Engineer: This site on YecH, an uncharacterized Escherichia coli protein, mixes lysines, glutamates, nonpolar side chains and exposed backbone. A binder must cover the oily parts while replacing the water it strips from the polar ones.

The target sequence is: MDSIHGHEVLNMMIESGEQYTHASLEAAIKARFGEQARFHTCSAEGMTAGELVAFLAAKGKFIPSKDGFSTDQSKICRH

The starting antibody Fv is: VH: QVQLQQSGPRLVRPSQTLSLTCAISGDSVSSSSSTWSWIRQSPSRGLEWLGRTYYRSSWYDDYAVSVKSRITVNPDTSRNQFTLQLNSVTPEDTALYYCARSSSDDDRLGFEFDYWGQGTLVTVSS VL: QSALTQPASVSGSPGQSITISCTGTSSDIGIFDLVSWYQQHPDKAPKVLLYEVSKRASGVSSRFSGSKSGNTASLTISGLQAEDQADYHCSSFDVKNPLVFGGGTKLTVL

Structure prediction before any mutation:
Amino acid sequence: MDSIHGHEVLNMMIESGEQYTHASLEAAIKARFGEQARFHTCSAEGMTAGELVAFLAAKGKFIPSKDGFSTDQSKICRH
Amino acid sequence: QVQLQQSGPRLVRPSQTLSLTCAISGDSVSSSSSTWSWIRQSPSRGLEWLGRTYYRSSWYDDYAVSVKSRITVNPDTSRNQFTLQLNSVTPEDTALYYCARSSSDDDRLGFEFDYWGQGTLVTVSS
Amino acid sequence: QSALTQPASVSGSPGQSITISCTGTSSDIGIFDLVSWYQQHPDKAPKVLLYEVSKRASGVSSRFSGSKSGNTASLTISGLQAEDQADYHCSSFDVKNPLVFGGGTKLTVL
């Protein structure tokens, strides 16, 4: 019922301009969308925040840096 | 037509580093629509994905949790190949090693392996 | 031990349909529609048949179909032929690994 599309997390990262680790991103997602929020994409439903972070990482949606990662508009799929 | 040709030693001693090379023709290791993986197969554990490298505006790698502390997969754009290095091997690393390509676009993870190398049987023993 | 469970063997006669199961968990098959199936003949590399549960790879016969329900994916081979005798492997994205395979199923065509 309160399923959030994974691209909203990518947009959050772009808006913040911050560098993240897996842990800090998971915490930021929970703070923004709630501890009990569930997430979906075209190929996955019902993910927790931690599961979404793992999925997005595996899709190459994060841009690595020395102290973490970010993302940009080039990583957002157009459908 | 894409072809993957493997090379490397077939016998490695315990504690040494296993190194294998996969040469690519018919595609580029830096293709933004491909990913490049190492997969091994043994009678006791079946198929095991080990890790990959791929290019999507920057270079990425992913490694299986079981080998993450010992593995490196590196692209070599000048030779159009990619390599496996697995450090500190034990007899449990004895297996048939494959390199493999997955064709992927922006919507896919790249874990659908459509081309495979010929396989290299690597034995780890004293 | 494999992260995904497949039967060790199945058999069928020419012309029959058979189904091979692949059972995982809610952290892999249950959540993700990212199951692939591979055919492997003796002494050869695996060949991808299906990806994303039910999509056929290029050049793969429509006799091969896939589905999933809950934590179990299924490969169905209709109109079984002698050339289908091979090992069959499933794989899935998993949040931890990130890619896991089943233990494999040997299909015998009688």
């Amino acid at each position: 019922m309160d399923s959030i599309h994974g691209h909203e997390v990518l947009n959050m990262m772009i808006e913040s301009g911050e560098q993240y680790t897996h842990a800090s991103l998971e915490a930021a997602i929970k703070a923004r969308f709630g501890e009990q929020a569930r997430f979906h994409t075209c190929s996955a439903e019902g993910m927790t925040a931690g599961e979404l972070v793992a999925f997005l990482a595996a899709k190459g949606k994060f841009i690595p840096s020395k102290d973490g990662f970010s993302t940009d508009q080039s990583k957002i799929c157009r459908h | 037509q894409v072809q993957l040709q493997q090379s490397g030693p077939r016998l490695v001693r315990p504690s040494q580093t296993l190194s294998l090379t996969c040469a690519i023709s018919g595609d580029s290791v830096s293709s933004s629509s491909s990913t490049w993986s190492w997969i091994r197969q043994s009678p006791s554990r079946g198929l095991e994905w080990l890790g990959r490298t791929y290019y999507r505006s920057s270079w990425y790698d992913d490694y299986a949790v079981s080998v993450k502390s010992r593995i490196t997969v590196n692209p070599d754009t000048s030779r159009n190949q990619f390599t496996l290095q697995l450090n500190s091997v034990t007899p449990e690393d004895t297996a048939l090693y494959y390199c493999a390509r997955s064709s992927s676009d922006d919507d896919r993870l790249g874990f659908e392996f459509d081309y495979w190398g010929q396989g290299t049987l690597v034995t780890v023993s004293s | 031990q494999s992260a995904l469970t497949q039967p060790a063997s199945v058999s069928g006669s020419p012309g029959q349909s058979i189904t091979i199961s692949c059972t995982g968990t809610s952290s892999d098959i249950g959540i993700f529609d990212l199951v692939s199936w591979y055919q492997q003949h003796p002494d050869k590399a695996p060949k991808v048949l299906l990806y994303e549960v039910s999509k056929r790879a290029s050049g793969v016969s429509s006799r091969f179909s896939g589905s999933k329900s809950g934590n179990t994916a299924s490969l169905t081979i209709s109109g079984l032929q002698a050339e289908d005798q091979a090992d069959y492997h499933c794989s899935s994205f998993d949040v931890k690994n990130p890619l896991v395979f089943g233990g494999g199923t040997k299909l015998t065509v009688l």

Analyst: The structures, and every verdict on whether binding rises, falls or holds, are computed rather than measured. Binder residues carry HC or LC for heavy or light chain, numbered sequentially along each; unprefixed residues are the target's.

Initially, LC Phe32, LC Leu34 and LC Phe93 gather around Phe55, while the heavy chain meets the stretch from Ala58 to Pro64 and reaches Lys75 and His79. Each variant is compared with the working design, the best so far.

Engineer: Does LC V95L improve predicted binding over the starting design?

Analyst: No, it declines slightly. In CDR-L3, leucine rests against Glu51 as valine does. LC Ile31 gains packing, but LC Asp33 loses its backbone hydrogen bond with Ser43 and HC Asp107 its bond to His79. The longer side chain may nudge the fit elsewhere.

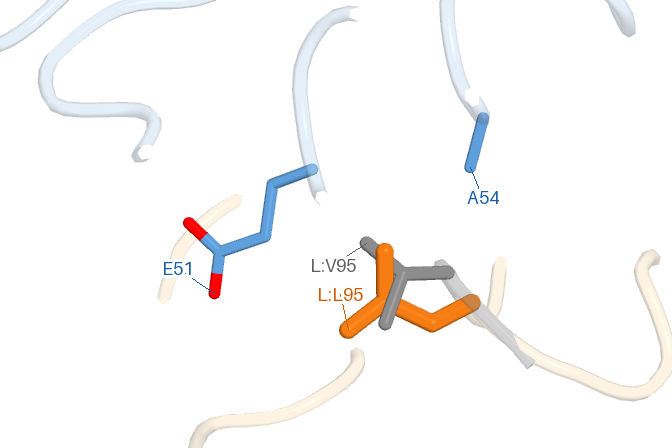
LC V95L near Glu51 and Ala54, with the old side chain gray, the new one orange and target residues blue. Here and below, any dashes link polar atoms that lie close in one sampled model; the description keeps to bonds found in a majority of the models.

Engineer: Does the variant combining HC R108G and LC V95L bind more tightly?

Analyst: No, less tightly, by prediction. HC Arg108 in CDR-H3 only grazes Lys59 beforehand, and the variant has no reliable placement to interpret. Glycine may loosen the loop, but the leucine is already a mild liability alone.

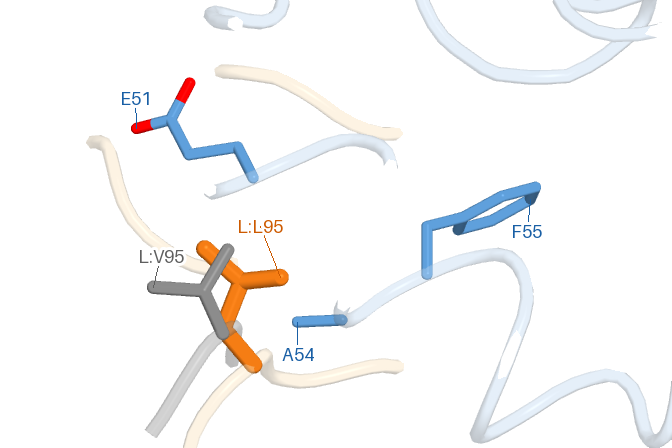
LC V95L with target Glu51, Ala54 and Phe55.

Engineer: Should I expect HC D107W to boost binding?

Analyst: No, expect a steep decline. The CDR-H3 aspartate hydrogen-bonds to His79, and with tryptophan no trustworthy complex emerges. A bulky ring may fit poorly where a small polar group sits.

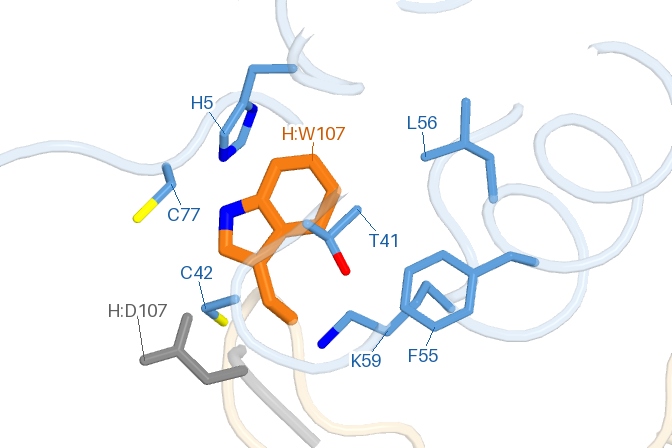
HC D107W with target residues including Cys42, Phe55, Lys59 and Cys77.

Engineer: True or false: HC R52T with LC L34S would boost affinity.

Analyst: False; predicted affinity drops sharply. HC Arg52 in CDR-H2 bonds to the Ala58 backbone, and LC Leu34 in CDR-L1 lies against Ser43 and Phe55. Short polar replacements plausibly do neither job, though the new pose is uncertain and the blame cannot be divided.

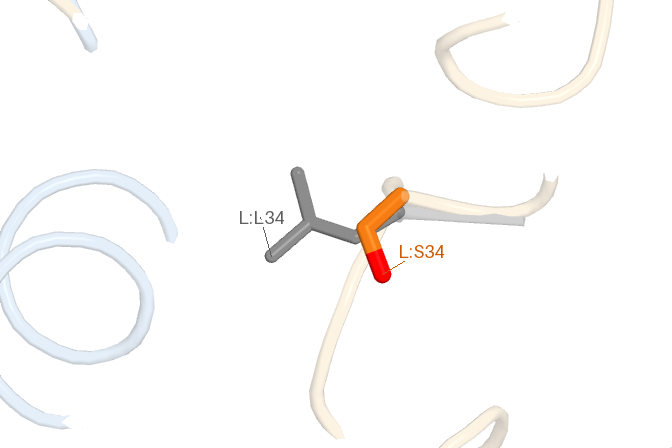
LC L34S, with the old binder laid onto the new pose and no target residue close enough to draw.

Engineer: Briefly: HC R56E and binding?

Analyst: It impairs predicted binding. HC Arg56 in CDR-H2 bonds to Lys75 through its own backbone. An acid near a lysine sounds attractive, but the variant has no dependable pose, so contacts cannot explain the loss.

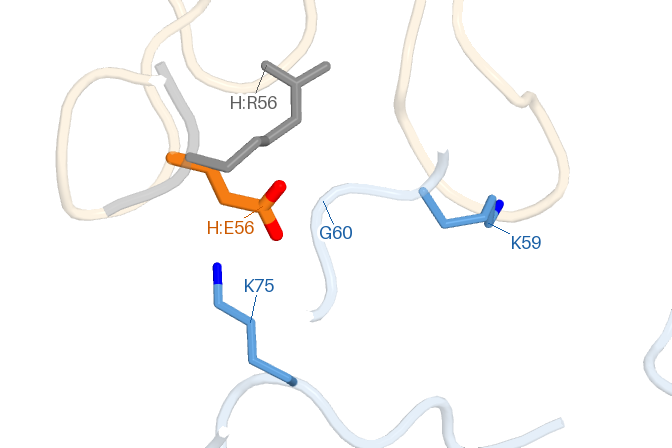
HC R56E with target Lys59, Gly60 and Lys75.

Engineer: Against the working design, does HC R108D with LC V95A improve binding?

Analyst: Yes, modelled binding improves, and both swaps carry forward. Where arginine only brushes Lys59, HC Asp108 lies against it and forms a salt bridge with Lys61. HC Leu109 gains backbone bonds to Lys59, and LC Ala95 still meets Glu51. Placing an acid beside lysines is a plausible cause, but this variant isolates neither swap.

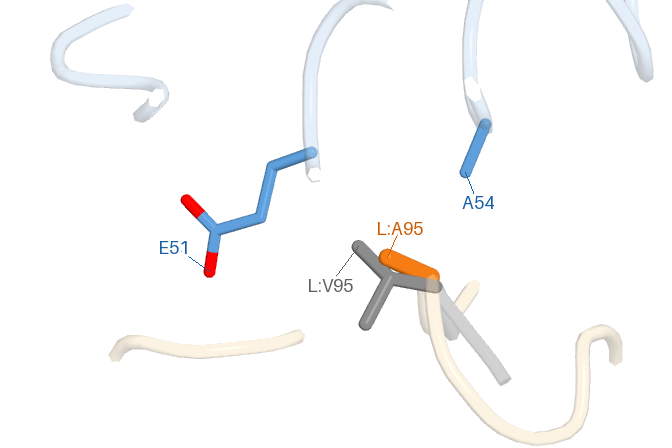
LC V95A with target Glu51 and Ala54.

Engineer: Does the LC A95Y variant bind more tightly?

Analyst: No, about as tightly in the model, so alanine stays. Tyrosine also leans on Glu51, and new HC Asp107 contacts with Lys61, Cys77 and His79 bring no net benefit. The position apparently has room for a ring without rewarding it.

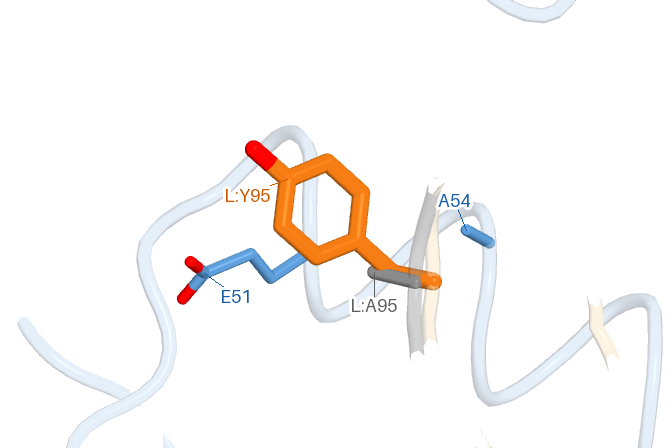
LC A95Y with target Glu51 and Ala54.

Engineer: Should I expect a boost from HC D108E?

Analyst: No, expect essentially no change; aspartate stays. Glutamate keeps the Lys59 contact and Lys61 salt bridge, adding packing against Lys61. The shared charge seems to matter more than the length.

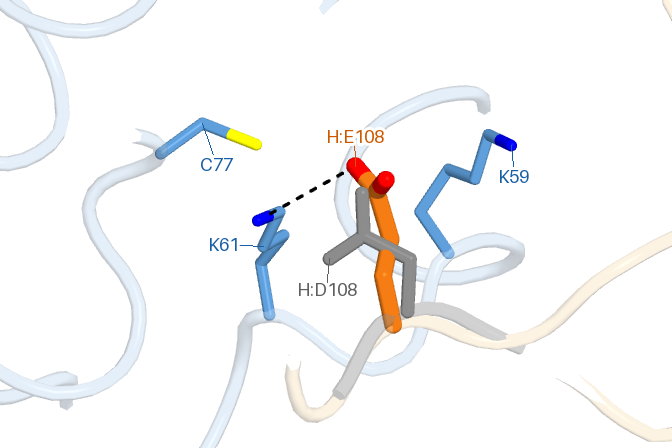
HC D108E with target Lys59, Lys61 and Cys77.

Engineer: True or false: HC L109P would raise affinity.

Analyst: True, computed affinity goes up, and proline joins the working design. It still sits against Lys59 and Gly60, although leucine's backbone bonds to Lys59 disappear, as does packing by HC Phe111. Proline may stiffen CDR-H3 in a useful shape, and a close approach between the positive HC Arg56 and Lys75 also goes away.

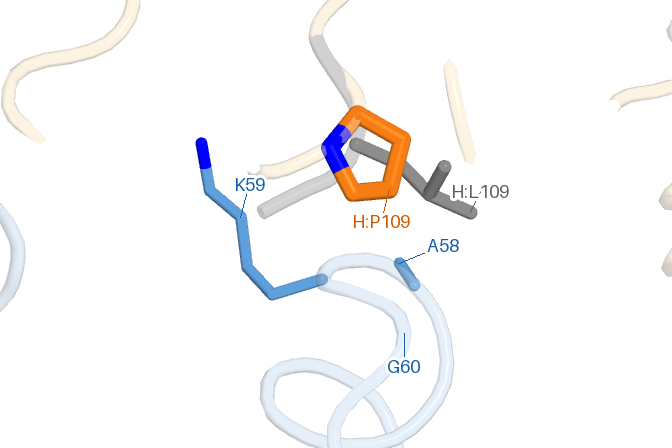
HC L109P with target Ala58, Lys59 and Gly60.

Engineer: Briefly: LC D28N plus LC I31V, and binding?

Analyst: The pair improves predicted binding and is kept. In CDR-L1, LC Val31 preserves the backbone pairing with Glu45 and adds contact with Met47, while LC residue 28 has no lasting contact in either form. HC Tyr54 gains bonds to the Ala58 and Gly60 backbone, though the HC Asp108 bridge to Lys61 goes. The Fv may seat better, through either swap or both.

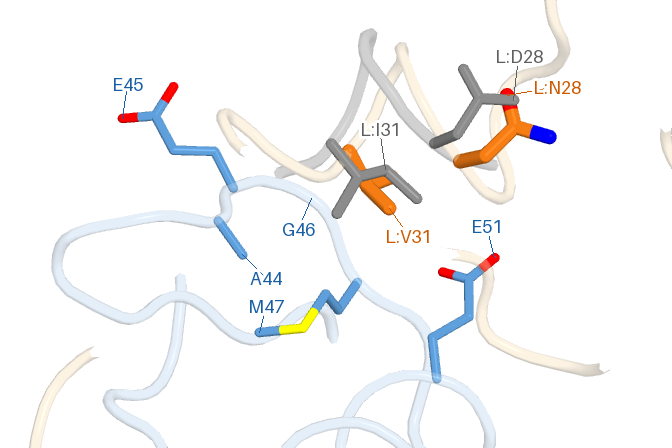
LC I31V and LC D28N with target Ala44 through Met47 and Glu51.

Engineer: Does restoring starting residues through HC P109L, LC V31I and LC A95V improve on the working design?

Analyst: No, predicted binding declines greatly. HC Leu109 regains its backbone bonds to Lys59, and the light-chain positions keep their partners. But the pose shifts, HC Tyr54 loses its bonds to the target backbone, and HC Tyr60 stops packing against Gly60. That may cost more than the local gains repay.

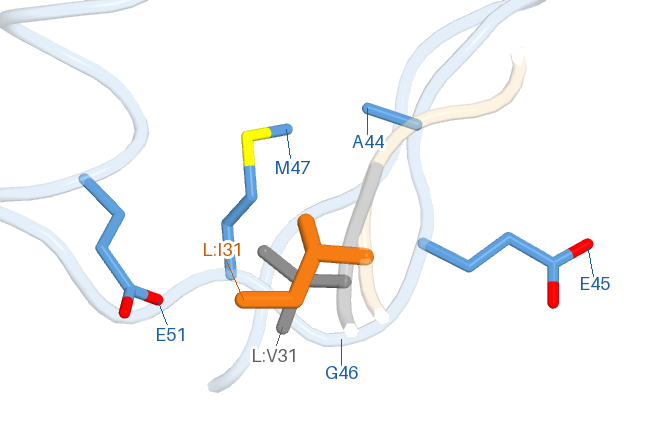
LC V31I with target Ala44 through Met47 and Glu51.

Engineer: With only LC V31I and LC A95V, is binding tighter?

Analyst: No, it is computed to be far weaker, even with proline retained. LC Ile31 touches Glu51 instead of Met47, LC Val95 stays on Glu51, and the same HC Tyr54 and HC Tyr60 contacts vanish. Together, these larger branched side chains seem to disturb how CDR-H2 sits.

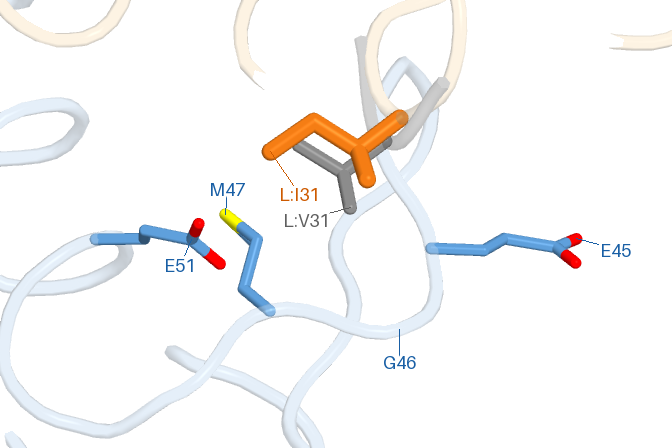
LC V31I with target Glu45, Gly46, Met47 and Glu51.

Engineer: Should I expect HC T35V, HC G110K and LC P98I together to boost binding?

Analyst: Yes, a slight boost is likely, and all carry forward. These positions, in CDR-H1, CDR-H3 and CDR-L3 respectively, make no persistent target contact before or after, and HC Tyr54 and HC Asp106 lose hydrogen bonds. The contacts leave this gain unexplained.

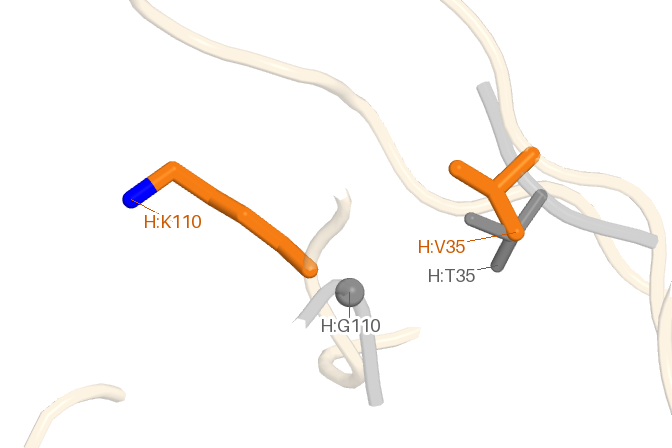
HC T35V and HC G110K, with no target residue near enough to draw.

Engineer: True or false: HC D108R, LC A95I and LC K96Y would boost affinity.

Analyst: False; predicted affinity falls a long way, and no credible pose remains. The swaps remove an acid now bridging to Lys59, enlarge the residue on Glu51 and replace a CDR-L3 lysine with no stable contact. Charge reversal is a suspect, but the effects are entangled.

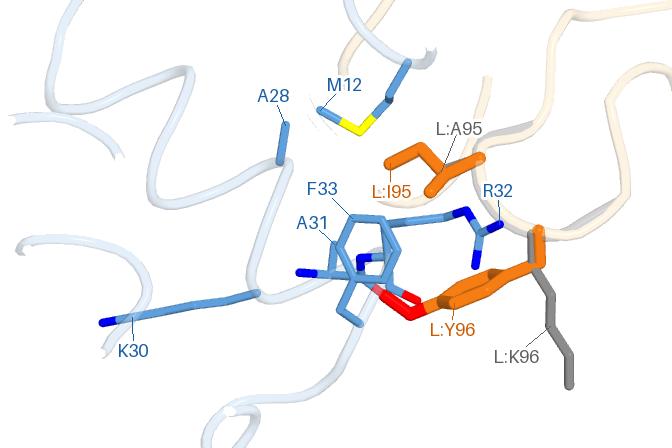
LC A95I and LC K96Y, with the old binder laid onto the new pose, near target residues including Met12, Arg32 and Phe33.

Engineer: Briefly: HC R56Q and binding?

Analyst: It improves modelled binding, and glutamine is kept. Both side chains merely skim Lys75, with no contact change to explain the gain. Removing positive charge near a lysine may help, but glutamate's decline in the starting design suggests a preference for neutrality over reversal.

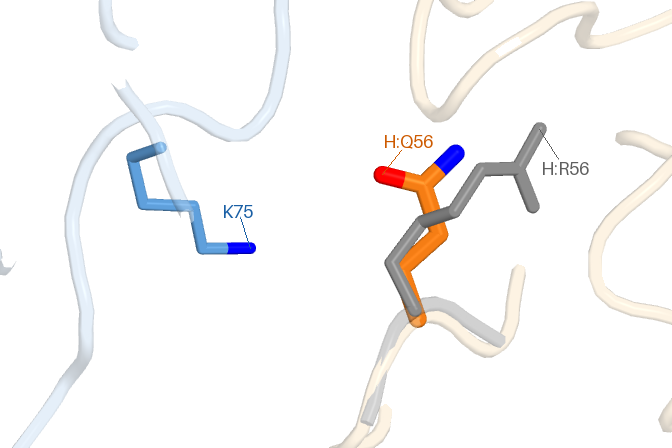
HC R56Q with target Lys75.

Engineer: Compared with the working design, does HC R52M with HC D107T improve binding?

Analyst: No, predicted binding declines severely. Methionine cannot donate arginine's hydrogen bond to the Ala58 backbone, and LC Leu34 comes away from Ser43 and Phe55. HC Thr107 bonds to Lys61, which aspartate hardly reaches, without rescuing the variant. Losing the arginine is a likely cause, though it is not isolated.

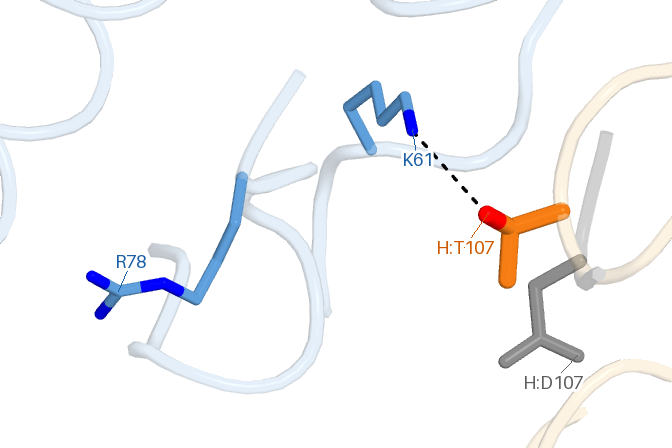
HC D107T with target Lys61 and Arg78.

Engineer: Does the variant with HC D108R and HC P109L bind more tightly?

Analyst: No, about equally by prediction, so neither is adopted. HC Arg108 gives up the Lys59 salt bridge, meeting Lys61 and the Ser74 backbone while nearing the positive Lys75. HC Leu109 pairs with the Lys59 backbone. Meanwhile HC Asp107 forms bridges to Lys59 and Lys61, so a neighboring acid may cover for the missing one.

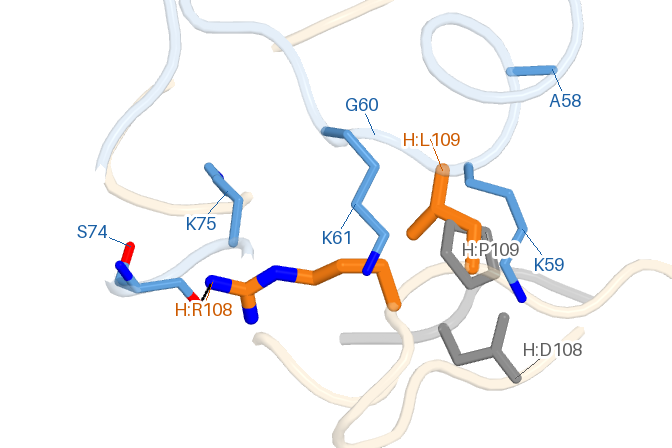
HC P109L and HC D108R with target Ala58 through Lys61, Ser74 and Lys75.

Engineer: Should I expect a boost from HC F111M with LC D33Y?

Analyst: Yes, a boost is likely, and both enter the working design. LC Tyr33 in CDR-L1 keeps the backbone bond with Ser43 and adds packing against Ser43 and Glu45, while removing an acid near that glutamate. HC Met111 in CDR-H3 largely gives up phenylalanine's contact with Ala58 and Lys59. The contacts point toward tyrosine, but the gain belongs to the pair.

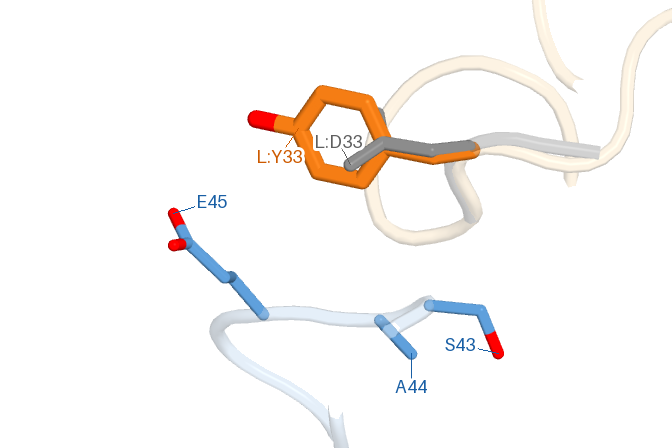
LC D33Y with target Ser43, Ala44 and Glu45.

Engineer: True or false: HC D108R alone would boost affinity.

Analyst: False; computed affinity goes down. Arginine lies against Cys42 and Ser43 and bonds to Lys59 through its backbone, but the salt bridge is gone. HC Pro109 loses its bond to Lys59, and LC Leu34 leaves Phe55. This supports an acid here, at least with proline next door.

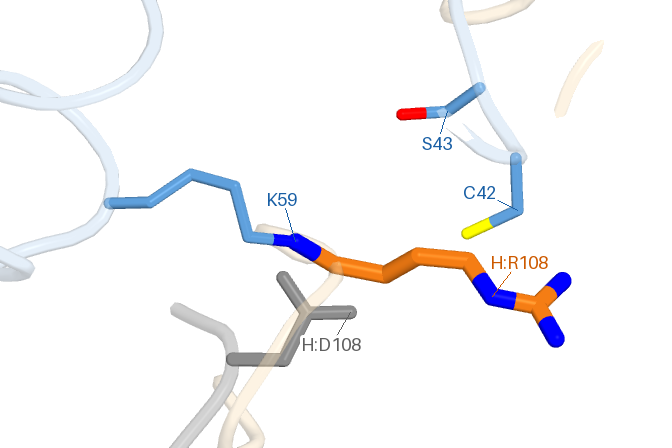
HC D108R, with the old binder laid onto the new pose, near target Cys42, Ser43 and Lys59.

Engineer: Which design is best overall?

Analyst: The one carrying HC T35V, R56Q, R108D, L109P, G110K and F111M, with LC D28N, I31V, D33Y, V95A and P98I. It is predicted to bind far better than the start, with a confidently modelled interface.

Its sequence is: VH: QVQLQQSGPRLVRPSQTLSLTCAISGDSVSSSSSVWSWIRQSPSRGLEWLGRTYYQSSWYDDYAVSVKSRITVNPDTSRNQFTLQLNSVTPEDTALYYCARSSSDDDDPKMEFDYWGQGTLVTVSS VL: QSALTQPASVSGSPGQSITISCTGTSSNIGVFYLVSWYQQHPDKAPKVLLYEVSKRASGVSSRFSGSKSGNTASLTISGLQAEDQADYHCSSFDAKNILVFGGGTKLTVL

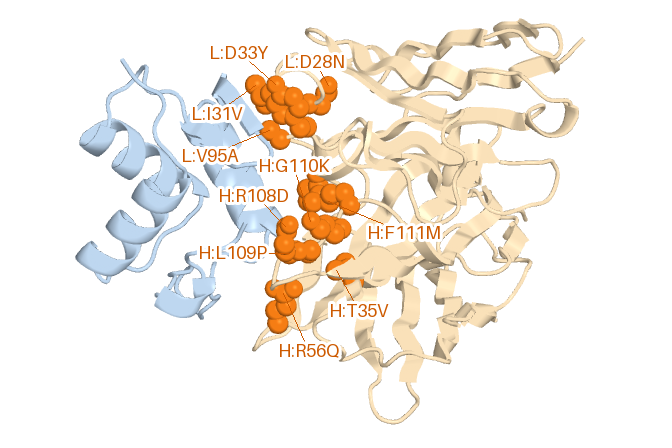
The whole final complex, with the target pale blue, the binder pale orange and side chains that differ from the start as orange spheres.

Engineer: What does this target want from a binder?

Analyst: The predictions favor a light chain that combines backbone pairing with nonpolar cover. LC Val31 and LC Tyr33 bond to the backbone of Glu45 and Ser43, while LC Phe32, LC Leu34 and LC Phe93 surround Phe55. Beside Glu51, LC Ala95 suffices and tyrosine is tolerated.

On the heavy chain, they favor hydrogen-bond donors for exposed target backbone: HC Arg52 at Ala58, HC Tyr54 at Gly60, and HC Tyr60 at Gly60 and Phe62. Near the lysines, they prefer acidic HC Asp108 followed by rigid HC Pro109, with neutral HC Gln56.

They argue against tryptophan replacing HC Asp107, glutamate at HC position 56, arginine at HC position 108 beside the proline, and restoring LC Ile31 and LC Val95 together. They also favor leaving HC Arg52 and LC Leu34 alone, though that evidence comes only from combined swaps.